# Designing a nanobody against a Hint domain

The target is a Hedgehog/Intein (Hint) domain-containing protein from Paracoccaceae.

Target sequence: MVTIQLHILGQEIRAMFAHTITLAPPLRRPRARKPDALQGFARDTRIATITGPRPIERIMAGDLVLDTKGQIVELRGIRKATAAIGDLVQLRAGSDEMRPERDLTVGAGQKLGLRDWRSDLIFGKPCLIASRNMVDGQSVRSISATGLLYQLIFDTDVVIVANGLAALVKQSAH

The binder is a nanobody, with framework regions supporting the loops CDR1, CDR2 and CDR3.

Starting sequence: DVQLVESGGGLVQPGGSLRLSCAASESISGFFFMAWYRQGPGEQRELVAVITLSGITNYADSVKGRFTISRDNAKNMVYLLMSNLRPEDTAVYYCNRNSEGPWGQGTQVTVSS

Structure prediction before any mutation:
Amino acid sequence: MVTIQLHILGQEIRAMFAHTITLAPPLRRPRARKPDALQGFARDTRIATITGPRPIERIMAGDLVLDTKGQIVELRGIRKATAAIGDLVQLRAGSDEMRPERDLTVGAGQKLGLRDWRSDLIFGKPCLIASRNMVDGQSVRSISATGLLYQLIFDTDVVIVANGLAALVKQSAH
Amino acid sequence: DVQLVESGGGLVQPGGSLRLSCAASESISGFFFMAWYRQGPGEQRELVAVITLSGITNYADSVKGRFTISRDNAKNMVYLLMSNLRPEDTAVYYCNRNSEGPWGQGTQVTVSS
Repeated sequence: MVTIQLHILGQEIRAMFAHTITLAPPLRRPRARKPDALQGFARDTRIATITGPRPIERIMAGDLVLDTKGQIVELRGIRKATAAIGDLVQLRAGSDEMRPERDLTVGAGQKLGLRDWRSDLIFGKPCLIASRNMVDGQSVRSISATGLLYQLIFDTDVVIVANGLAALVKQSAH
Repeated sequence: DVQLVESGGGLVQPGGSLRLSCAASESISGFFFMAWYRQGPGEQRELVAVITLSGITNYADSVKGRFTISRDNAKNMVYLLMSNLRPEDTAVYYCNRNSEGPWGQGTQVTVSS
């Protein structure tokens, strides 16, 4: 087997070199990534489930959550993480499409979408913006406090509905 | 803020059909979901059917193949066509946008001989 390399800053080769160097590069994720900003939801966030919206602190592994397409996805677990000062964003409730139905506090890396976005007709998923990039100092504010965030665990990445907004739940390698 | 008025319930024999309607006081074209729930005596409210803005539907296993949800965004209406009704379908039926409230009064469906 012959492979040529590019490392991670890029390794790979991978390939393949005809017969010289048998360096099996380690599996590398792209190393240019900064740590992702924290995702997750504060307590009292309402998650759409097959029995209606539920406070996130009252759902558990095995519960059946609805994605933005109305499909049922089984929750595998919940992780809790403490957000540092500067890692929280609050969105005030409101009637326009970028505002949740209830006040929503999330990690600064939490990606959110519009209430009435038609992403399944155009992209197969909603157009999503990290909450830190939504801060305007009025209806969306960075919070100068620490706080507990709930992080939902599914088998794959899922776009759920949280307080009426689309919210991407990424599954990280952990 | 959005008021929802359910209608179309009644007494029906097993095997019969009913069509429930839900009239909304405001536009429903901005909601990800419209849904029908039901609650039997002493039971928790359970989701029966859900329809997305794009028209994708999902149903509780107990009603699959018998019930059909639809929405008419131009008329601000949501419907539930119920066929082949069974006594265990007896409940108060509610529509909602998959939110905690407010809930309407619901419409009673009673299936009995």

Numbering is sequential along each chain and follows no antibody scheme. The site on the target spans Arg46 to Pro53, Leu66 to Ile72, Glu101, Leu114 to Trp117 and Val161 to Ala166, mixing strands with loops. All structures and binding effects described here are computed predictions, not measurements.

Each design is built on, and compared with, the best so far, called the incumbent. Mutations always refer to the binder.

## 1. Phe33Asp

If Phe33Asp is introduced, binding is predicted to weaken. In CDR1, Phe33 rests against the target's Ala48, Thr68 and Val161, whereas the mutant has no reliable pose. A carboxylate is costly to remove from water and probably suits this largely nonpolar patch poorly.

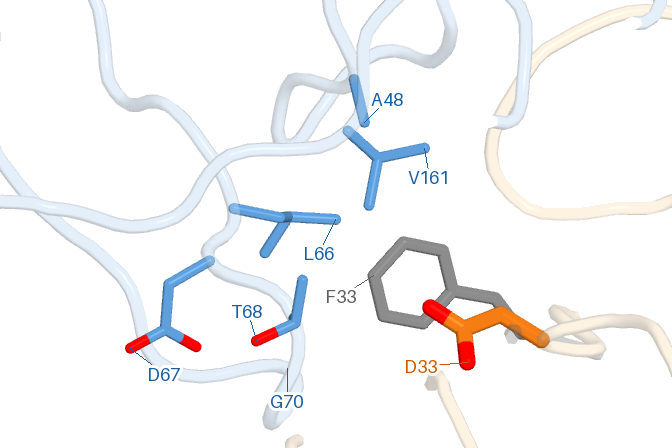
Phe33Asp overlaid on the earlier pose near target Ala48, Thr68 and Val161, with the old side chain gray, the new one orange and target residues blue. Throughout, dashed lines are the polar contacts of just the one model drawn; the discussion ignores those that don't recur across predictions.

## 2. Phe33Leu/Asn98Ser

Phe33Leu/Asn98Ser yields a binder expected to grip the target less firmly than the incumbent. Both Phe33 and Asn98, in CDR3, originally touch target Ala48, and the mutant cannot be placed with confidence. Two smaller side chains may leave this spot underfilled, but their effects cannot be separated.

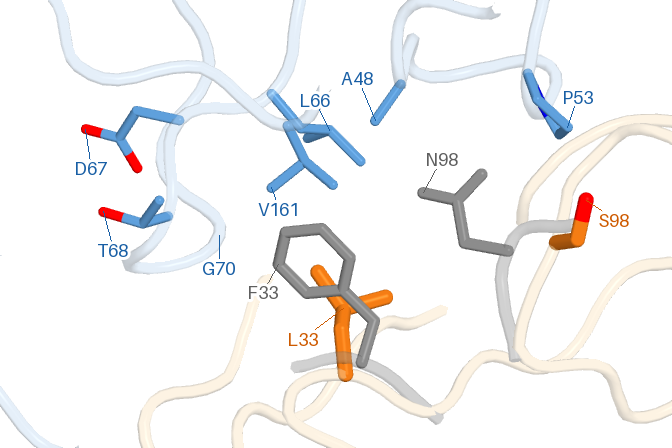
Phe33Leu/Asn98Ser overlaid on the earlier pose near target Ala48, Thr68 and Val161.

## 3. Thr52Glu

Summary for Thr52Glu: a predicted setback. Thr52, in CDR2, lies against target Lys69. Glutamate could in principle pair with that lysine, yet no dependable pose emerges, and the contacts do not say why. A neighboring opposite charge is no guarantee of a salt bridge.

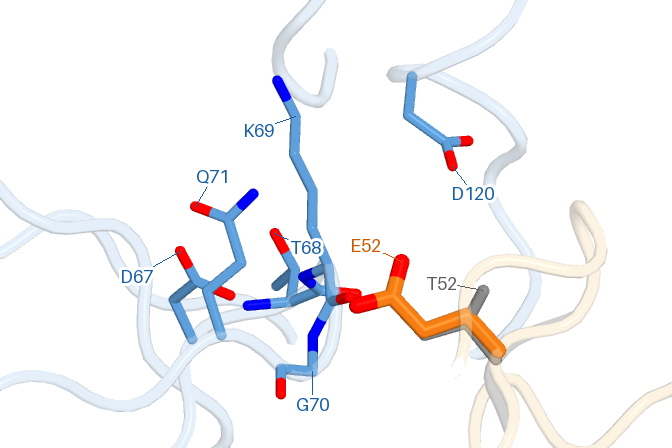
Thr52Glu overlaid on the earlier pose near target Asp67, Lys69 and Asp120.

## 4. Ser54Val

With Ser54Val, predicted binding stays about the same. Ser54, in CDR2, touches target Leu121, while valine finds no lasting partner despite being more hydrophobic. This position seems to contribute little, and the incumbent keeps serine.

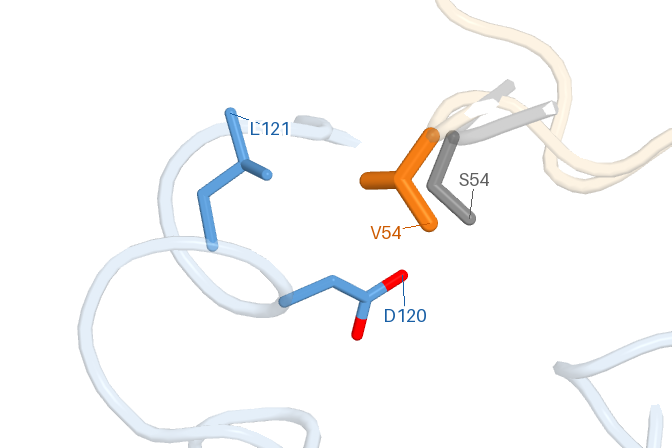
Ser54Val beside target Asp120 and Leu121.

## 5. Phe32Lys/Leu53Tyr

Phe32Lys/Leu53Tyr gives a binder modelled to hold the target less firmly. Phe32, in CDR1, nestles among target Thr68, Arg115, Val161, Leu165 and Ala166, and Leu53, in CDR2, meets target Asp116. The mutant's placement is uncertain. Lysine brings positive charge to a mostly nonpolar pocket bordered by arginine, a plausible penalty, although the bulkier tyrosine may also matter.

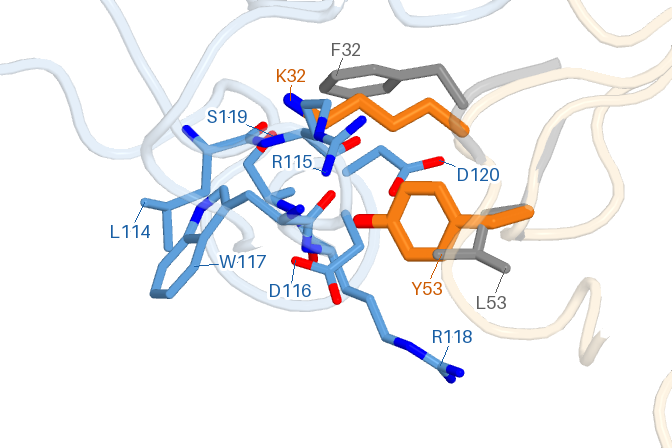
Phe32Lys/Leu53Tyr overlaid on the earlier pose near target Arg115, Asp116 and Trp117.

## 6. Gly30Asp

Summary for Gly30Asp: a step back in predicted binding. Gly30, in CDR1, only grazes target Arg115, yet the mutant lacks a convincing pose. Repulsion from nearby target Asp116 is one possibility, though so faint a contact explains little.

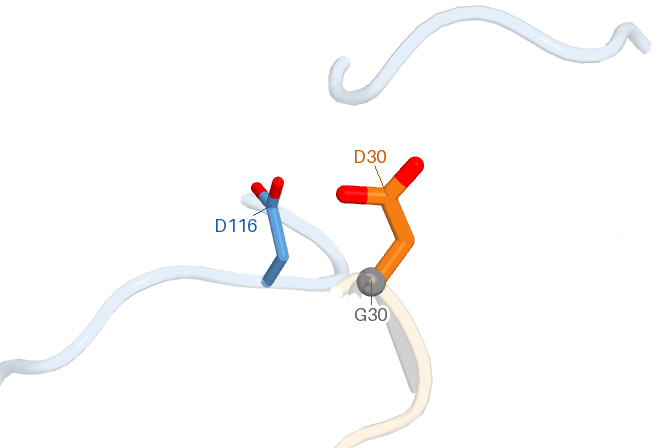
Gly30Asp overlaid on the earlier pose near target Asp116.

## 7. Phe32Leu

If Phe32Leu is introduced, binding is expected to weaken. The phenyl ring reaches from target Thr68 and Arg115 to Val161, Leu165 and Ala166, and with leucine no trustworthy pose is found. Leucine is hydrophobic but smaller, so this incumbent may depend on the ring's full reach.

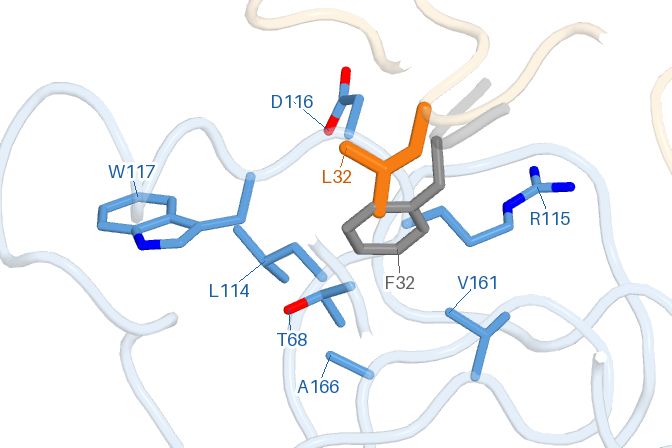
Phe32Leu overlaid on the earlier pose near target Thr68, Arg115, Val161 and Ala166.

## 8. Phe32Val

Phe32Val yields a binder with a looser predicted grip than the incumbent, which is still the starting design. Again the model cannot settle on a pose. Valine is shorter than leucine and presumably covers even less of the pocket around target Val161 and Leu165.

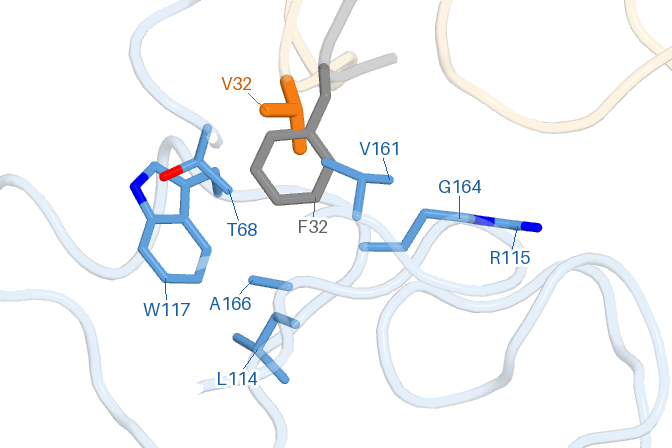
Phe32Val among target Thr68, Arg115, Val161 and Ala166.

## 9. Glu100Met

Summary for Glu100Met: a large predicted improvement. In CDR3, Glu100 forms salt bridges with target Arg46 and Arg102 and touches Pro53. Methionine gives up the bridges and instead lies against target Arg46, Ala48, Glu101, Val161, Asn163 and Gly164. A flexible, nonpolar chain probably gains more by burial here than glutamate gains by pairing charges.

The change also spreads. Framework Tyr37 gains a hydrogen bond to the backbone of target Thr49 and a contact with Ile50, and binder Ser99 reaches target Ala48. Binder Phe33 and Ile56 lose touch with target Val161 and Lys69, respectively. This design becomes the incumbent.

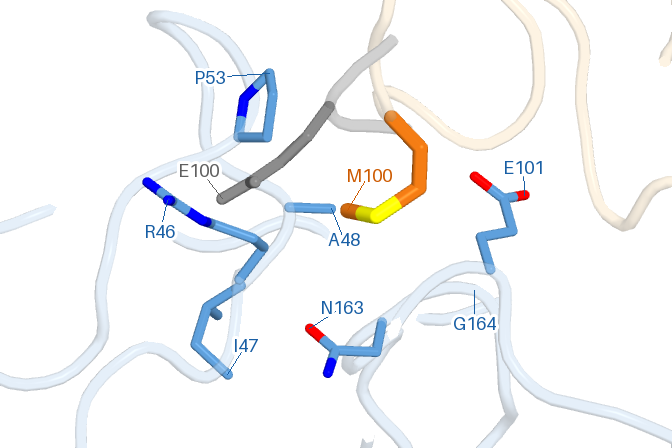
Glu100Met, with the old binder overlaid on the new pose, near target Arg46, Ala48, Asn163 and Gly164.

## 10. Ser99Ala/Gly101Asp

If Ser99Ala/Gly101Asp is introduced into CDR3, binding is predicted to improve. Alanine keeps serine's contact with target Ala48, and aspartate, like glycine, merely brushes target Pro53 and Glu101. The clearer change is at binder Met100, which gains target Ile47 and Pro53 while leaving Glu101. Binder Phe33 also loses target Thr68.

The pair may seat the methionine better, although neither mutation can be credited alone. Both are carried forward in the new incumbent.

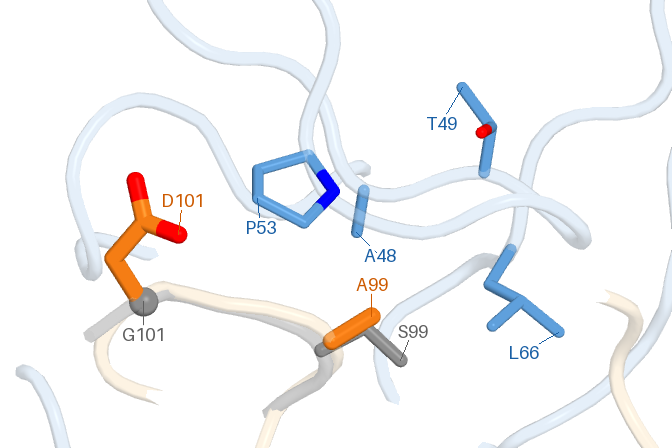
Ser99Ala/Gly101Asp near target Ala48, Thr49 and Pro53.

## 11. Gly30Asn

Gly30Asn yields a binder expected to grip about as firmly as the incumbent. Glycine skims target Arg115 and Asp116. Asparagine adds an equally faint touch on Arg118, and binder Phe32 picks up target Asp116. The contrast with Gly30Asp could reflect charge, but the incumbent has also changed since then. Glycine stays.

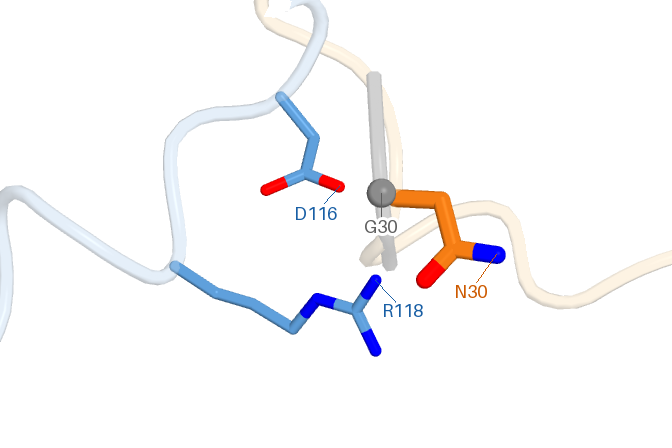
Gly30Asn beside target Asp116 and Arg118.

## 12. Phe32Leu

Summary for Phe32Leu on the current incumbent: a neutral change in predicted binding, so it is not kept. Leucine retains target Val161, Leu165 and Ala166 but loses Thr68 and Arg115. Binder Phe33 takes over target Val161 from Met100, which now touches target Glu101, and binder Asn98 hydrogen-bonds to that same glutamate.

This mutation was unfavorable in design 7. The remodelled CDR3 plausibly makes the interface less dependent on the ring, illustrating how a mutation's effect depends on its background.

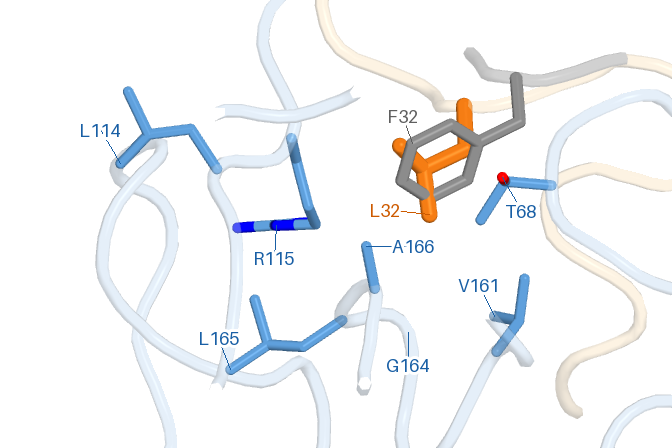
Phe32Leu among target Thr68, Arg115, Val161, Leu165 and Ala166.

## 13. Gly30Tyr/Phe33Asn

With Gly30Tyr/Phe33Asn, predicted binding weakens sharply. In the incumbent, Gly30 sits lightly against target Arg115 and Asp116, and Phe33 leans on target Leu66. The mutant has no credible pose. Losing the hydrophobic ring would fit the earlier results at position 33, but tyrosine may also crowd the space left by glycine.

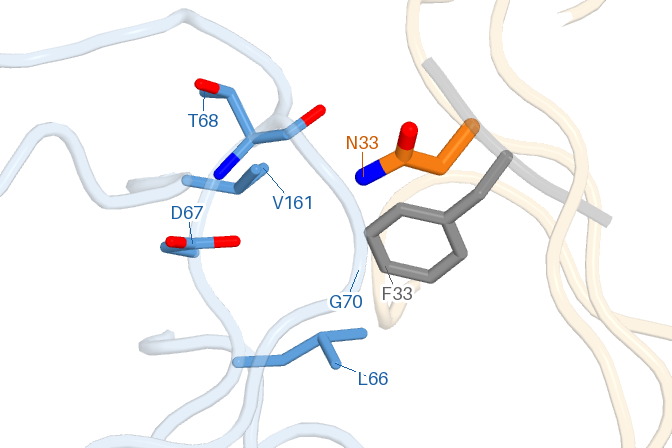
Phe33Asn near target Leu66, Thr68 and Val161.

## 14. Phe32Thr/Leu53Ile

Phe32Thr/Leu53Ile produces a binder predicted to hold far less firmly. Threonine keeps only target Thr68, abandoning Arg115, Val161, Leu165 and Ala166. Isoleucine preserves leucine's contact with target Trp117 and adds Asp120.

Binder Met100 loses target Ile47, Ala48 and Pro53. New contacts from binder Phe33 to target Val161, and from binder Asn98 to target Glu101 and Gly164, apparently fail to compensate. The emptied pocket at position 32 is the likelier cause, though neither mutation is tested alone.

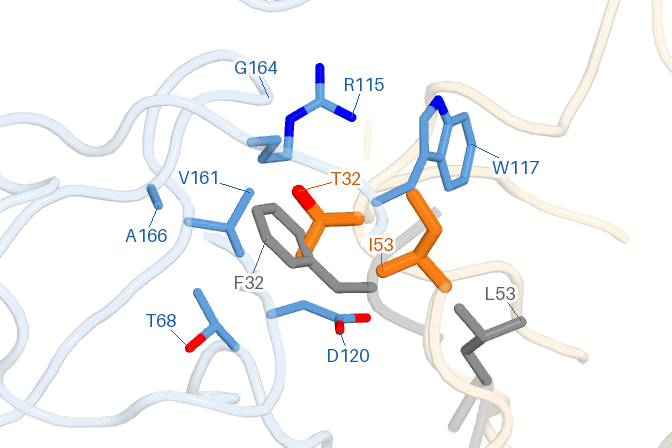
Phe32Thr/Leu53Ile near target Thr68, Trp117, Asp120 and Val161.

## 15. Leu53Asn

Summary for Leu53Asn: little predicted change, and leucine stays. Asparagine touches target Trp117 just as leucine does, while binder Phe32 loses target Leu165. Position 53 therefore appears not to require a hydrophobic side chain.

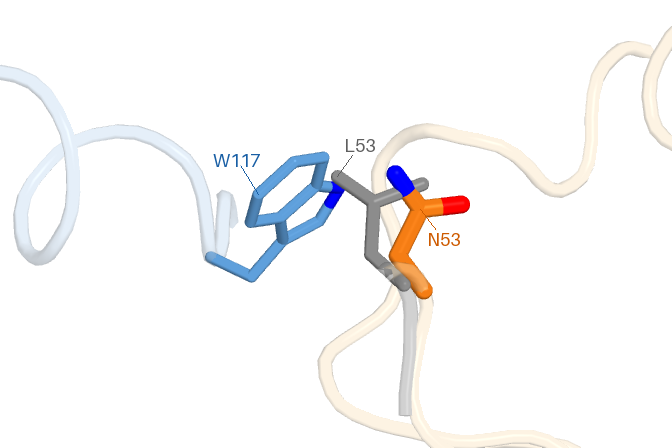
Leu53Asn beside target Trp117.

## What the target wants from a binder

The best design is design 10, carrying Ser99Ala/Glu100Met/Gly101Asp. It has a confidently modelled interface and far better predicted binding than the start.

Final sequence: DVQLVESGGGLVQPGGSLRLSCAASESISGFFFMAWYRQGPGEQRELVAVITLSGITNYADSVKGRFTISRDNAKNMVYLLMSNLRPEDTAVYYCNRNAMDPWGQGTQVTVSS

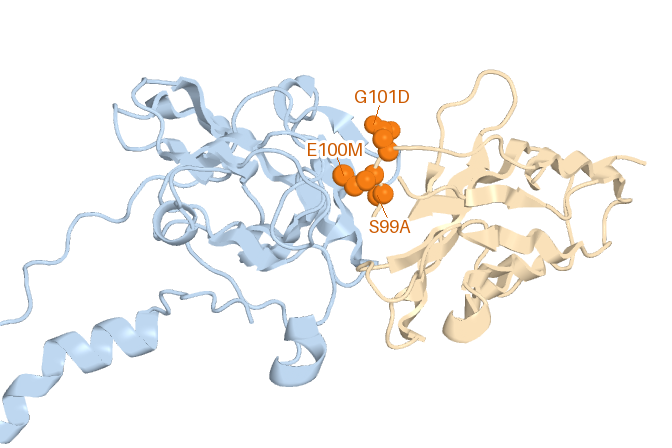
The final complex, with the target pale blue, the binder pale orange and the side chains that differ from the start shown as orange spheres.

The predictions favor two hydrophobic anchors. Binder Met100 spreads over target Arg46 to Ala48, Pro53, Val161, Asn163 and Gly164, supported by the Ala99/Asp101 pair. Binder Phe32 fills the pocket at target Val161, Leu165 and Ala166, where leucine suffices only with the remodelled CDR3. Beside it, binder Phe33 covers target Leu66 and is best left aromatic.

The modelled interface also uses positions that were never varied. Binder Tyr37, Leu47 and Asn58 hydrogen-bond to the target backbone at Thr49, Ile50 and Gly70, respectively. Binder Arg97 pairs with target Glu101, and binder Trp103 covers target Gly52 and Pro53.

Binder positions 53 and 54 appear more forgiving. The predictions argue against acidic side chains at binder positions 30, 33, 52 and 100, and against small or polar replacements for either CDR1 phenylalanine, though some of that evidence comes from paired mutations.